# Reading a Nanobody Interface, One Mutation at a Time

The target was a PsbP C-terminal domain-containing protein from a bacterium, and the binder was a nanobody, a single antibody domain of 125 residues. Both chains are numbered sequentially along the sequences shown, so the nanobody positions do not follow a standard antibody scheme.

Target sequence: MKNIILLWPFLLLACSGQSSEQTPETRRSDSSAGSLTWEAPAGWVEESPSSPMRKAQFSLPRAENDTEDGSVVLFHFPGGGSAQANLQRWYGQFKQPDGRSSADVADIKQSTVNGLKQTTVELTGTFLFKQNMMSQNATEKPNFKMLAAVIETNSGPWFVKCVGPEKTVGKWQSSFDEFLATLKM

Starting nanobody: QVQLVETGGGLVQAGGSLRLSCAASGRTSSIGTMAWFRQAPGTEREFVALISRSGGTVYADSVKGRFVISRDNDKNMAYLQMNSLKSEDTAIYYCGAIRVDSGYSPHVEEIIAYWGQGTQVTVSS

Computed backbone of the complex, before any changes:
Amino acid sequence: MKNIILLWPFLLLACSGQSSEQTPETRRSDSSAGSLTWEAPAGWVEESPSSPMRKAQFSLPRAENDTEDGSVVLFHFPGGGSAQANLQRWYGQFKQPDGRSSADVADIKQSTVNGLKQTTVELTGTFLFKQNMMSQNATEKPNFKMLAAVIETNSGPWFVKCVGPEKTVGKWQSSFDEFLATLKM
Amino acid sequence: QVQLVETGGGLVQAGGSLRLSCAASGRTSSIGTMAWFRQAPGTEREFVALISRSGGTVYADSVKGRFVISRDNDKNMAYLQMNSLKSEDTAIYYCGAIRVDSGYSPHVEEIIAYWGQGTQVTVSS
């Protein structure tokens, strides 16, 4: 009852459906009218979503000398959510080596893309990995980076979260920006 | 403080049905989305279904089409109607609740603020 098997291994290893080819294609959520659409950038490896709330899931092949791939997840909950609460939750997943709070060091930007307000977050630090949310202990992963976005839509917020080793995430950062630019209703 | 109590578990033959109930008490105005999880021996607790206050639902693939989650906001109750039960459905079933002011995660278990104690469901062949 302690660990959710799918939290870490499925992100990188167990659900590695590296069989999908890198083709740009428009994807659409299963929602009724007003569905968000997206196009996967070249080089992103599509995976089967590991939970029902994930609308899309990808791995980002690791940079040379990194030991794990990056991960990108697009998700949405019925009943909405708080963009600010999600930012605070994401900051809590990182510790700064110098002791500052992650909220103080995060690079936050707001924009409107395809008529949708986006709040983007860029943050580096020590990622606090938990096998099980009920565990009091976390495995610390130094030199990790997160790129994340909250996309406000008429059906509530959508969330995009990219996490991985800093060099790997850096390698794919321009494609992450490209992905965000494809999001539209 | 919020307390969740599950009822309705028991023994049932394969192909049969059970209805689980989850009663919430205490500071129930803080409850947003309610959810059901289950845990079989030797496995991790896994997501089954959730329902928002407005009635939006999500189901795990393994139960979709067989289980129906519902709720009564006035009574602070959530229900799980389980039909066409299989031996694989044998587990302890837990009710969970997400706070109205919570952030969200695709791993729902990470954002459950309140858990019930669980009720055993056993499906015999």

## How the starting design sat

The nanobody leaned on the target mostly through its third loop, CDR3, with help from CDR2 and one framework residue. The centre of the site was the target's Phe77, touched by the binder's Leu50, Tyr104, Val108 and Ile111. Around it lay three other regions of the target: a loop from Ser51 to Arg54, a glycine-rich stretch from Gly79 to Gly81, and a helix carrying Asn86 and Arg89.

Each region had its partners on the binder. Phe47 and Val58 rested on the target's Pro52 and Met53. Pro106 made a backbone hydrogen bond to Ser51, and His107 a hydrogen bond to Arg54. Tyr104 reached Phe77, Phe159 and the glycines, while Glu110 formed a salt bridge with Arg89. CDR1 had no steady part in the contact.

Everything below, structures and rankings alike, was computed from predicted models and not measured in a laboratory. Each variant was built from the best design so far and compared with it.

## CDR3 across the target's Phe77

The first mutation was Ile111Leu, in CDR3. The variant ranked lower than the starting design, which was kept. Ile111 had touched both Phe77 and Arg89 of the target; Leu111 kept Phe77 but lost Arg89. Tyr104 picked up contacts with the target's Asn86 and Pro157. The two side chains are equally greasy and differ in where they branch, so the lost Arg89 contact may be what mattered.

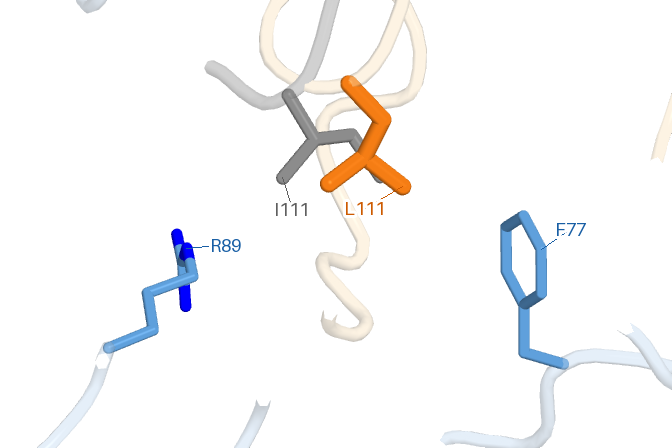
Close-up of Ile111Leu, with the old side chain in gray, the new one in orange and the target's Phe77 and Arg89 in blue. Here and below, any dashes link polar atoms that lie close in one sampled model; the discussion ignores those that don't recur across predictions.

Next came Ser105Trp, also in CDR3. Predicted binding was greatly reduced, and the starting design stayed in place. Ser105 had only grazed the target's Phe75, Phe77 and Arg89. With Trp105, the model no longer settled on a confident placement of the nanobody, so there were no reliable new contacts to read. Tryptophan is far larger than serine, and the likely problem was a lack of room.

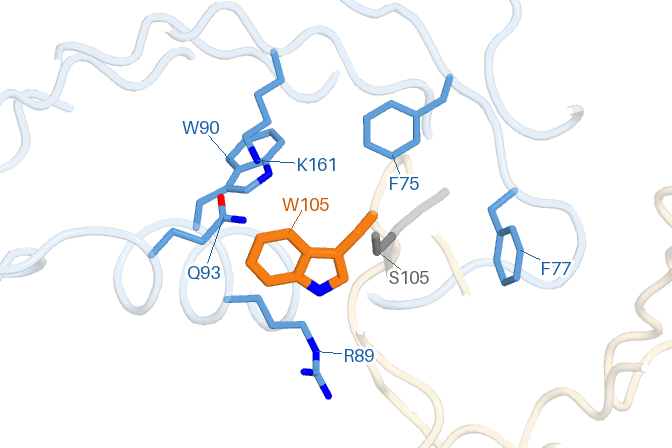
Close-up of Ser105Trp, with the target's Phe75, Phe77, Arg89, Trp90, Gln93 and Lys161.

Two mutations were then made together: Leu50Ile in CDR2 and Ser105Asn in CDR3. The pair scored far below the best design so far, which was still the starting one. Leu50 had rested on the target's Phe77 and Pro78, and Ser105 had lain lightly against Phe75, Phe77 and Arg89. Again the prediction gave no trustworthy docking. Asparagine is larger than serine, which could have contributed, but the two changes were not separated, so neither can be blamed alone.

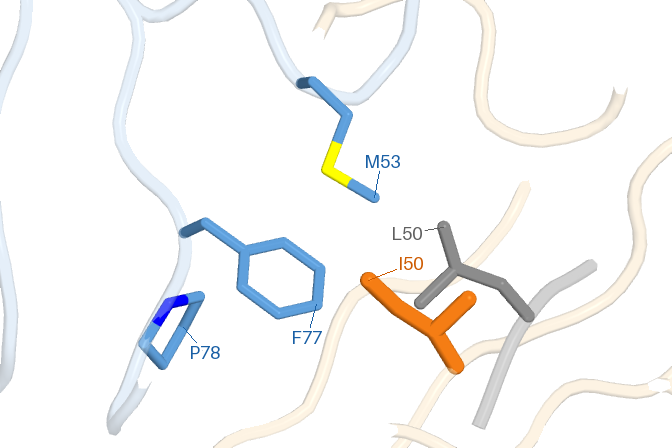
Close-up of Leu50Ile, with the target's Met53, Phe77 and Pro78.

Pro106Leu changed the CDR3 residue facing the target's Arg54 and Phe75. It was predicted to impair binding severely and was not carried forward. Pro106 had touched both of those residues and made its backbone hydrogen bond to the target's Ser51; with Leu106 the predicted complex lost its confident arrangement. Leucine is also hydrophobic, so greasiness was not the issue. Proline's ring stiffens the chain, and losing that stiffness may have loosened the loop.

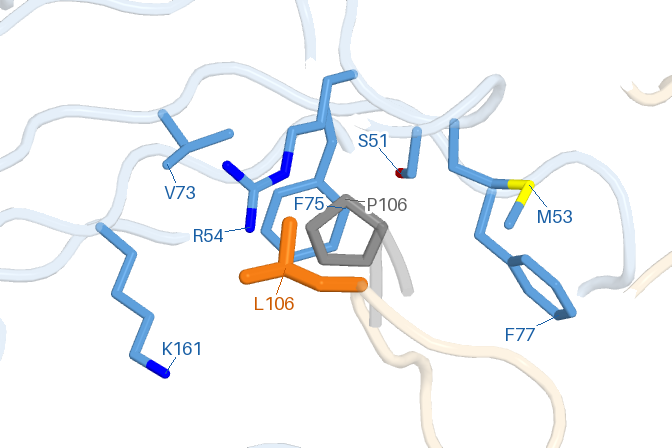
Close-up of Pro106Leu, with the target's Ser51, Met53, Arg54, Val73, Phe75, Phe77 and Lys161.

Tyr104Asp replaced the large aromatic residue in the middle of CDR3. The variant ranked much lower, and the starting design remained the reference. Tyr104 had covered the target's Phe77, Gly80, Gly81 and Phe159, with a side-chain hydrogen bond to the backbone of Gly80. Asp104 still touched the two phenylalanines and bonded to the backbone of Gly81, and its own backbone bonded to Asn86 and Arg89. Hydrogen bonds were therefore not lacking. A plausible reason is that a negatively charged side chain is poorly suited to a place beside two phenylalanines.

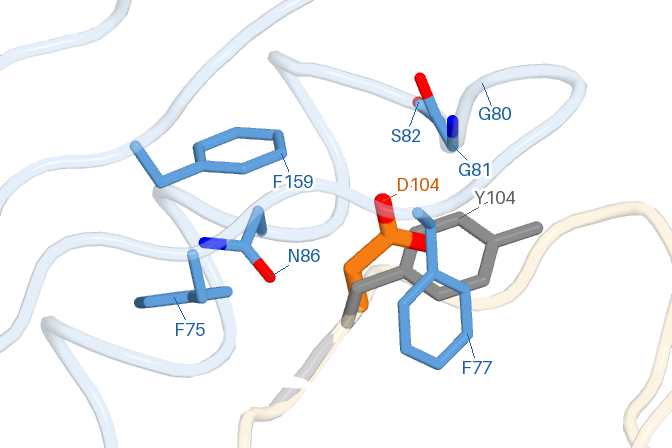
Close-up of Tyr104Asp, with the target's Phe75, Phe77, Gly80, Gly81, Ser82, Asn86 and Phe159.

## CDR2 beside the target's Pro78 and Gly79

Gly56Ile put a bulky side chain into CDR2. Predicted binding fell sharply, and the mutation was dropped. Gly56 had only skimmed the target's Pro78, whereas Ile56 pressed against it. Thr33 also gained a contact with Phe77, but Val58 let go of Pro78 and Val108 let go of Phe77. The added bulk may have pushed those neighbours out of place.

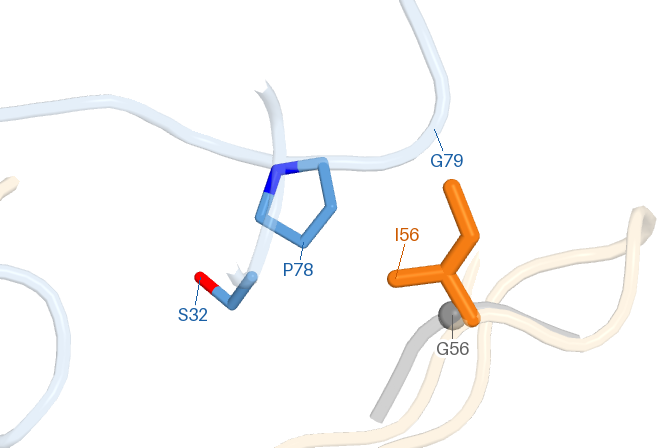
Close-up of Gly56Ile, with the target's Ser32, Pro78 and Gly79.

Ser54Phe was a second CDR2 mutation. It scored below the best design so far, and the starting sequence was kept. Ser54 had been at the edge of the target's Gly79, and Phe54 made fuller contact with it. Glycine has no side chain to offer, so a large hydrophobic ring probably gained little there.

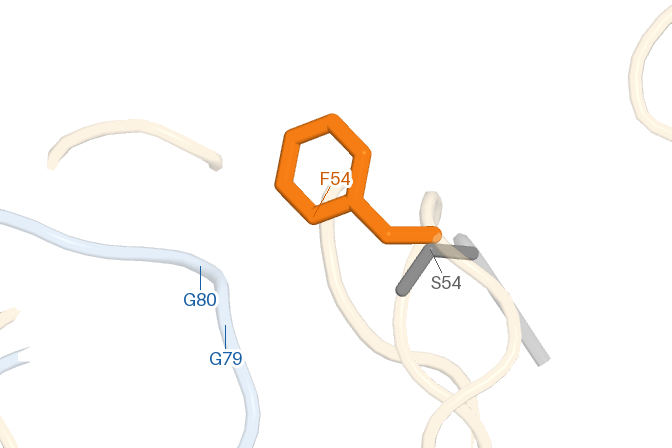
Close-up of Ser54Phe, with the target's Gly79 and Gly80.

Ser105Gln returned to CDR3. This variant, too, ranked far lower, leaving the starting design in front. The light touches of Ser105 on the target's Phe75, Phe77 and Arg89 gave way to a model without a dependable pose. Glutamine is polar, as serine is, but considerably longer, which again points to size as the likely difficulty.

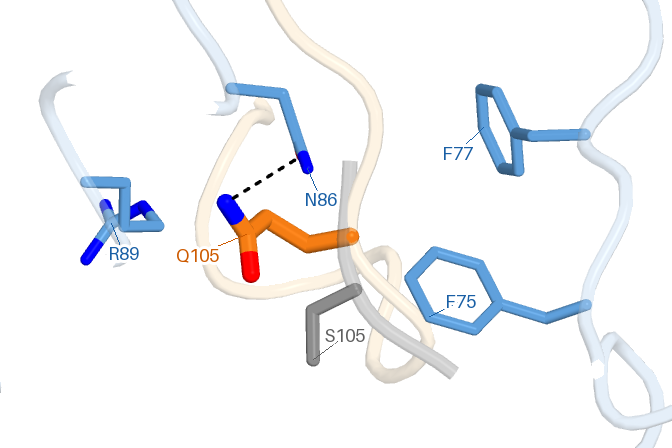
Close-up of Ser105Gln, with the target's Phe75, Phe77, Asn86 and Arg89.

Gly56Ser tried a much smaller addition in CDR2. Predicted binding was reduced, though not drastically, and Gly56 stayed. Ser56 rested on the target's Pro78, and new contacts appeared elsewhere: Glu44 with Asn132, Tyr104 with Pro157, and Trp115 with Met134. No contact was listed as lost, so the contacts do not explain the lower rank.

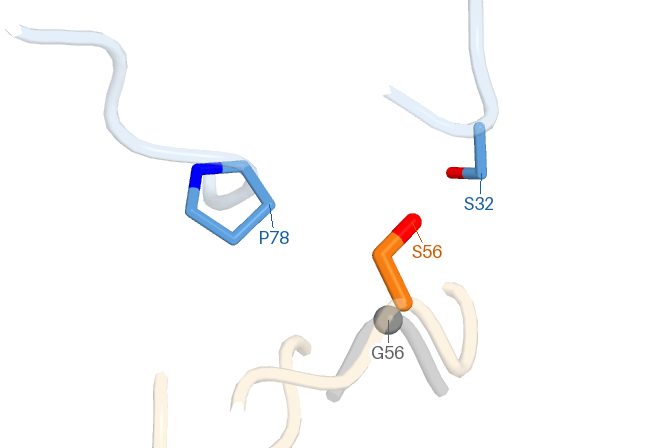
Close-up of Gly56Ser, with the target's Ser32 and Pro78.

## CDR1 and the rim of CDR3

Thr33Tyr was made in CDR1, the loop that had so far stood apart. The variant ranked higher than the starting design and became the new best design so far. Thr33 had no steady contact with the target. Tyr33 covered Phe77 and Pro78, and its side chain hydrogen-bonded to the backbone of Pro78 and Gly80. Tyr104 shifted slightly, gaining Asn86 and giving up its packing on Gly80. Tyrosine offers both an aromatic ring and a hydroxyl, a combination that seems well suited to a hydrophobic patch next to exposed backbone.

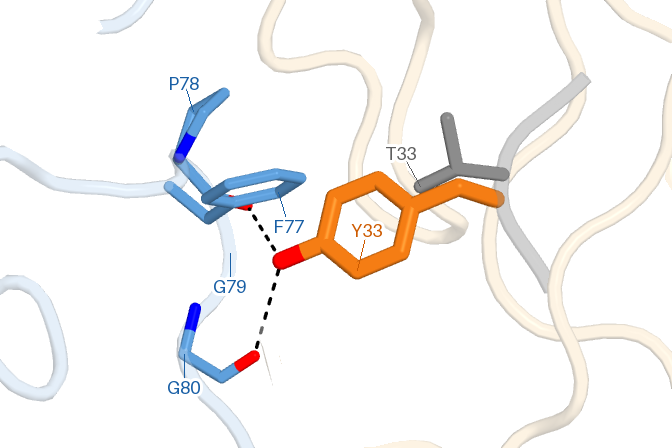
Close-up of Thr33Tyr, with the target's Phe77, Pro78, Gly79 and Gly80.

Pro106Trp, made on the design with Tyr33, revisited CDR3. It scored below that design and was set aside. Trp106 kept the backbone hydrogen bond to the target's Ser51 and the contacts with Arg54 and Phe75, and added Val73 and Lys161. Meanwhile His107 lost its hydrogen bond to Arg54. More surface was covered, yet the large ring may have disturbed its neighbour.

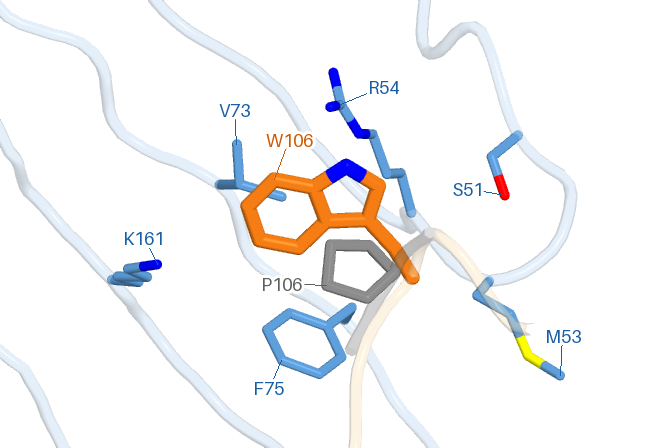
Close-up of Pro106Trp, with the target's Ser51, Met53, Arg54, Val73, Phe75 and Lys161.

Ser52Asp in CDR2 and Ser105Trp in CDR3 were then combined. Together they were predicted to impair binding severely, so the Tyr33 design held its place. Ser52 had lightly touched the target's Pro78 and Gly79, and Ser105 its usual three neighbours; neither new side chain could be placed with confidence. Ser105Trp alone had already failed in the same way on the starting design, so it may account for this result, and the effect of Ser52Asp remains unknown.

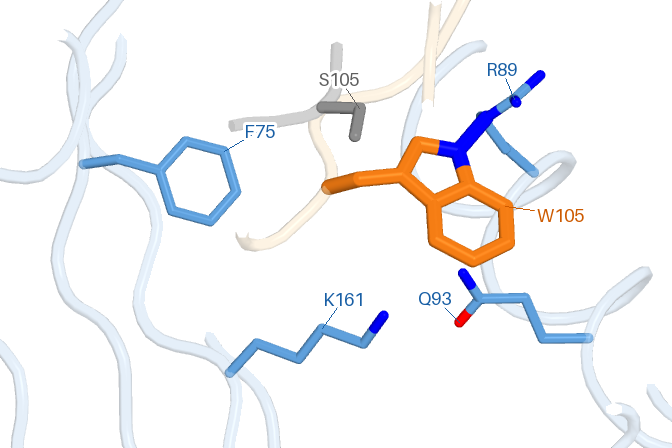
Close-up of Ser105Trp, with the target's Phe75, Arg89, Gln93 and Lys161.

Gly103Ile was placed in CDR3, facing the target's helix. Predicted binding was essentially unchanged, and the mutation was not adopted. Gly103 had brushed against Ala85, Asn86 and Arg89, while Ile103 sat firmly against Ala85, Arg89 and Met133. Glu110 reached Asn132, and Ile111 reached Met133. On the other side of the ledger, Tyr104 lost its hydrogen bond to the backbone of Gly80, and His107 lost both its bond to Arg54 and its contact with Met133. Added hydrophobic contact and lost polar contact may simply have offset each other.

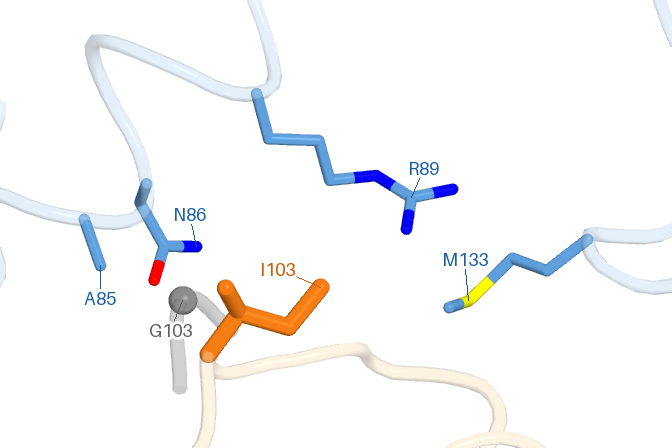
Close-up of Gly103Ile, with the target's Ala85, Asn86, Arg89 and Met133.

Tyr33Ser tested the CDR1 position once more. The variant ranked far lower, and Tyr33 was retained. Ser33 made no steady contact, so the packing on the target's Phe77 and Pro78 and the hydrogen bonds to the backbone of Pro78 and Gly80 all disappeared. Phe47 touched Met53, but Glu110 lost its packing on Arg89. Serine has a hydroxyl but no ring, and is probably too small to do tyrosine's work here.

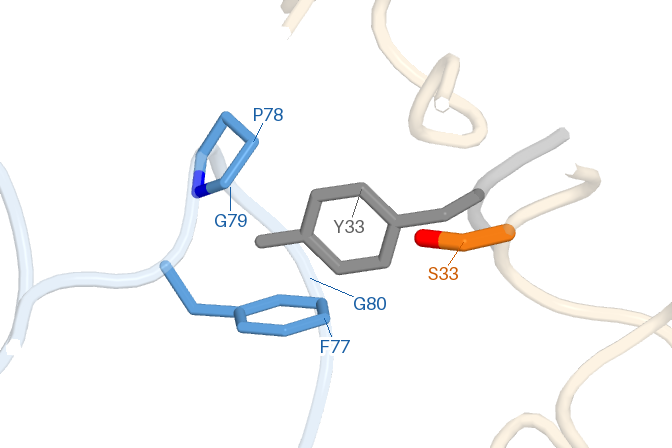
Close-up of Tyr33Ser, with the target's Phe77, Pro78, Gly79 and Gly80.

## The centre of CDR3 and the target's Arg54

Ser105Tyr put an aromatic residue at the tight CDR3 position. Predicted binding was greatly reduced, and the best design so far did not change. As with the other replacements here, the slight contacts of Ser105 with Phe75, Phe77 and Arg89 were replaced by an uncertain pose. Tyrosine's hydroxyl did not rescue it, which fits the idea that bulk is the trouble.

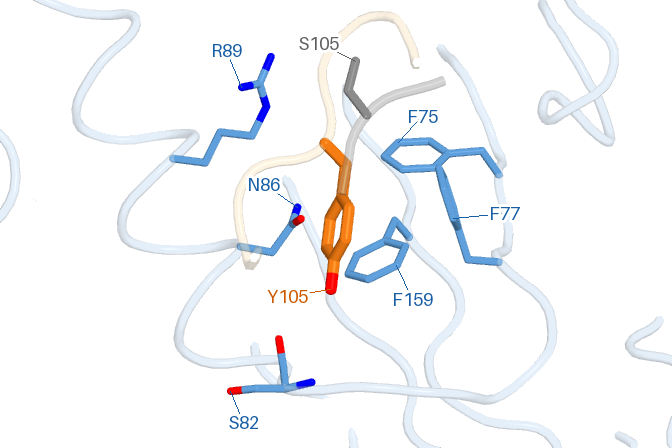
Close-up of Ser105Tyr, laid onto the earlier design's pose, with the target's Phe75, Phe77, Ser82, Asn86, Arg89 and Phe159.

Ser102Gly and His107Asp, both in CDR3, were introduced together. The pair ranked higher and became the new best design so far. Residue 102 stayed marginal, moving from a faint touch on the target's Ala85 to one on Arg89. At 107, histidine's hydrogen bond to Arg54 and its contact with Met133 were replaced by a salt bridge between Asp107 and Arg54. Tyr104 lost its side-chain bond to the backbone of Gly80. Opposite charges make the Asp107 pairing an attractive explanation, but the mutations were never separated, so the credit stays shared.

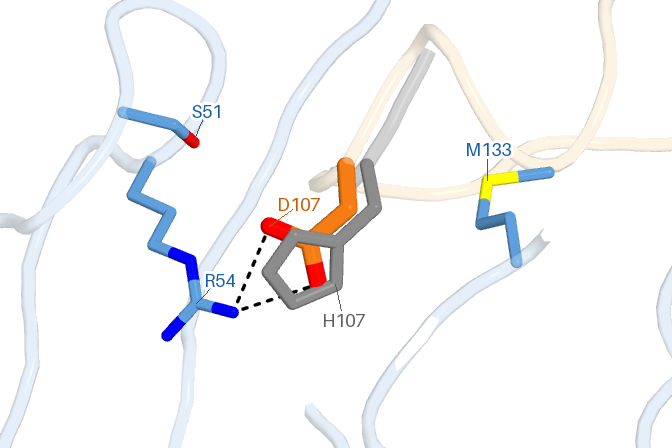
Close-up of His107Asp, with the target's Ser51, Arg54 and Met133.

Val58Ile in CDR2 and Tyr104Gly in CDR3 formed another pair. The variant scored far below the best design so far and was discarded. Ile58 kept the contacts of Val58 with the target's Pro52, Met53 and Pro78. Gly104 kept a backbone hydrogen bond to Asn86 and added one to Arg89, but the packing of Tyr104 on Phe77, Asn86, Pro157 and Phe159 was gone. Contacts gained by Val108, Glu110 and Trp115 did not make up for it. The missing side chain is the likelier cause, although the pair was not split.

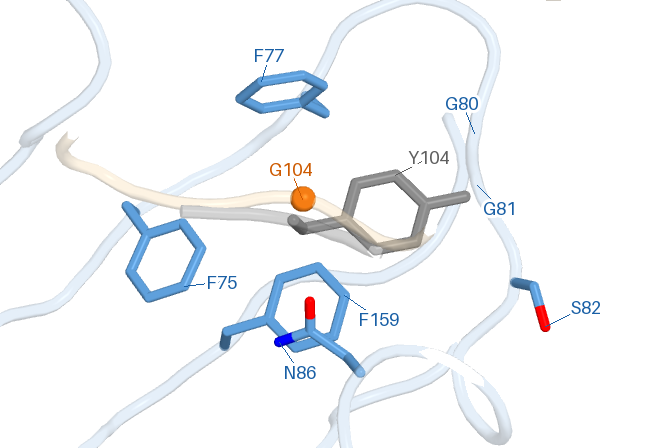
Close-up of Tyr104Gly, with the target's Phe75, Phe77, Gly80, Gly81, Ser82, Asn86 and Phe159.

Tyr104Leu was tested at the same central position. It was predicted to improve binding and replaced the previous best design. Leu104 lay against the target's Phe77, Gly81 and Phe159 and kept the backbone hydrogen bond to Asn86, while the packing on Asn86 and Pro157 was lost. Around it, Tyr33 touched Gly80, Ser52 touched Gly79 and Val108 touched Phe77, though Leu50 let go of Pro78. A compact, uncharged, hydrophobic side chain appears to suit the space between the two phenylalanines, and an aromatic ring was not required.

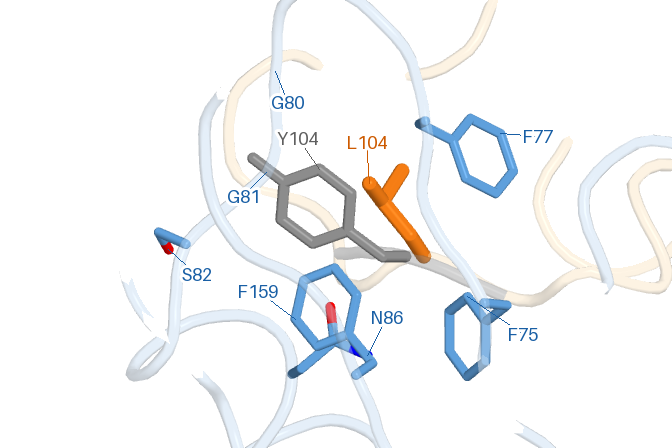
Close-up of Tyr104Leu, with the target's Phe75, Phe77, Gly80, Gly81, Ser82, Asn86 and Phe159.

## The design that came out on top

The Tyr104Leu variant was the overall best. It carried Thr33Tyr, Ser102Gly, Tyr104Leu and His107Asp, ranked far above the starting design, and had a confidently predicted interface.

Best design: QVQLVETGGGLVQAGGSLRLSCAASGRTSSIGYMAWFRQAPGTEREFVALISRSGGTVYADSVKGRFVISRDNDKNMAYLQMNSLKSEDTAIYYCGAIRVDGGLSPDVEEIIAYWGQGTQVTVSS

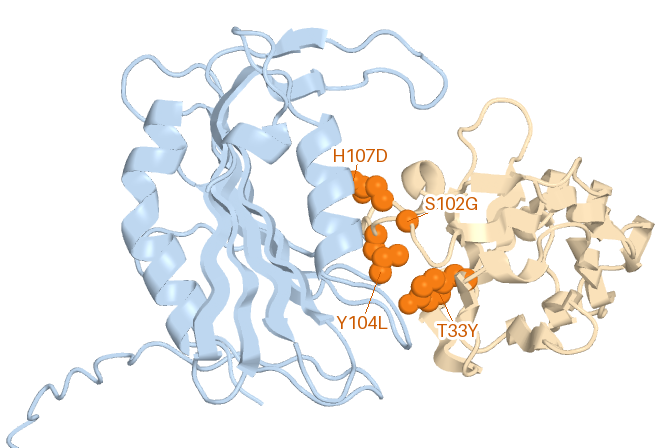
The whole final complex, with the target in pale blue, the binder in pale orange and the side chains that differ from the start as orange spheres.

## What this target wants from a binder

The predictions favored a hydrophobic core around the target's Phe77. At binder position 104, leucine ranked above tyrosine, and aspartate far below it; glycine also did badly, though alongside another mutation. At 111, isoleucine was preferred to leucine. At 33, tyrosine did better than threonine or serine, apparently by joining an aromatic surface to hydrogen bonds with the target's backbone.

Around that core, the predictions favored restraint. Position 105 should stay small: tryptophan, glutamine and tyrosine each cost the model its confident pose, and asparagine did so in a pair. Gly56 and Ser54 are also best left alone, as the larger side chains tried there lowered the rank. Pro106 outranked both leucine and tryptophan, even though tryptophan made more contacts.

Charge is worth matching at the edges. Asp107 facing the target's Arg54 looks promising, with the caution that it arrived together with Ser102Gly. Glu110 facing Arg89 was present from the start and is sensible to keep, but it was never mutated. Position 103 tolerated either glycine or isoleucine. The broader lesson is that extra contacts alone did not predict a better rank: the side chain also had to fit the space and leave its neighbours in place.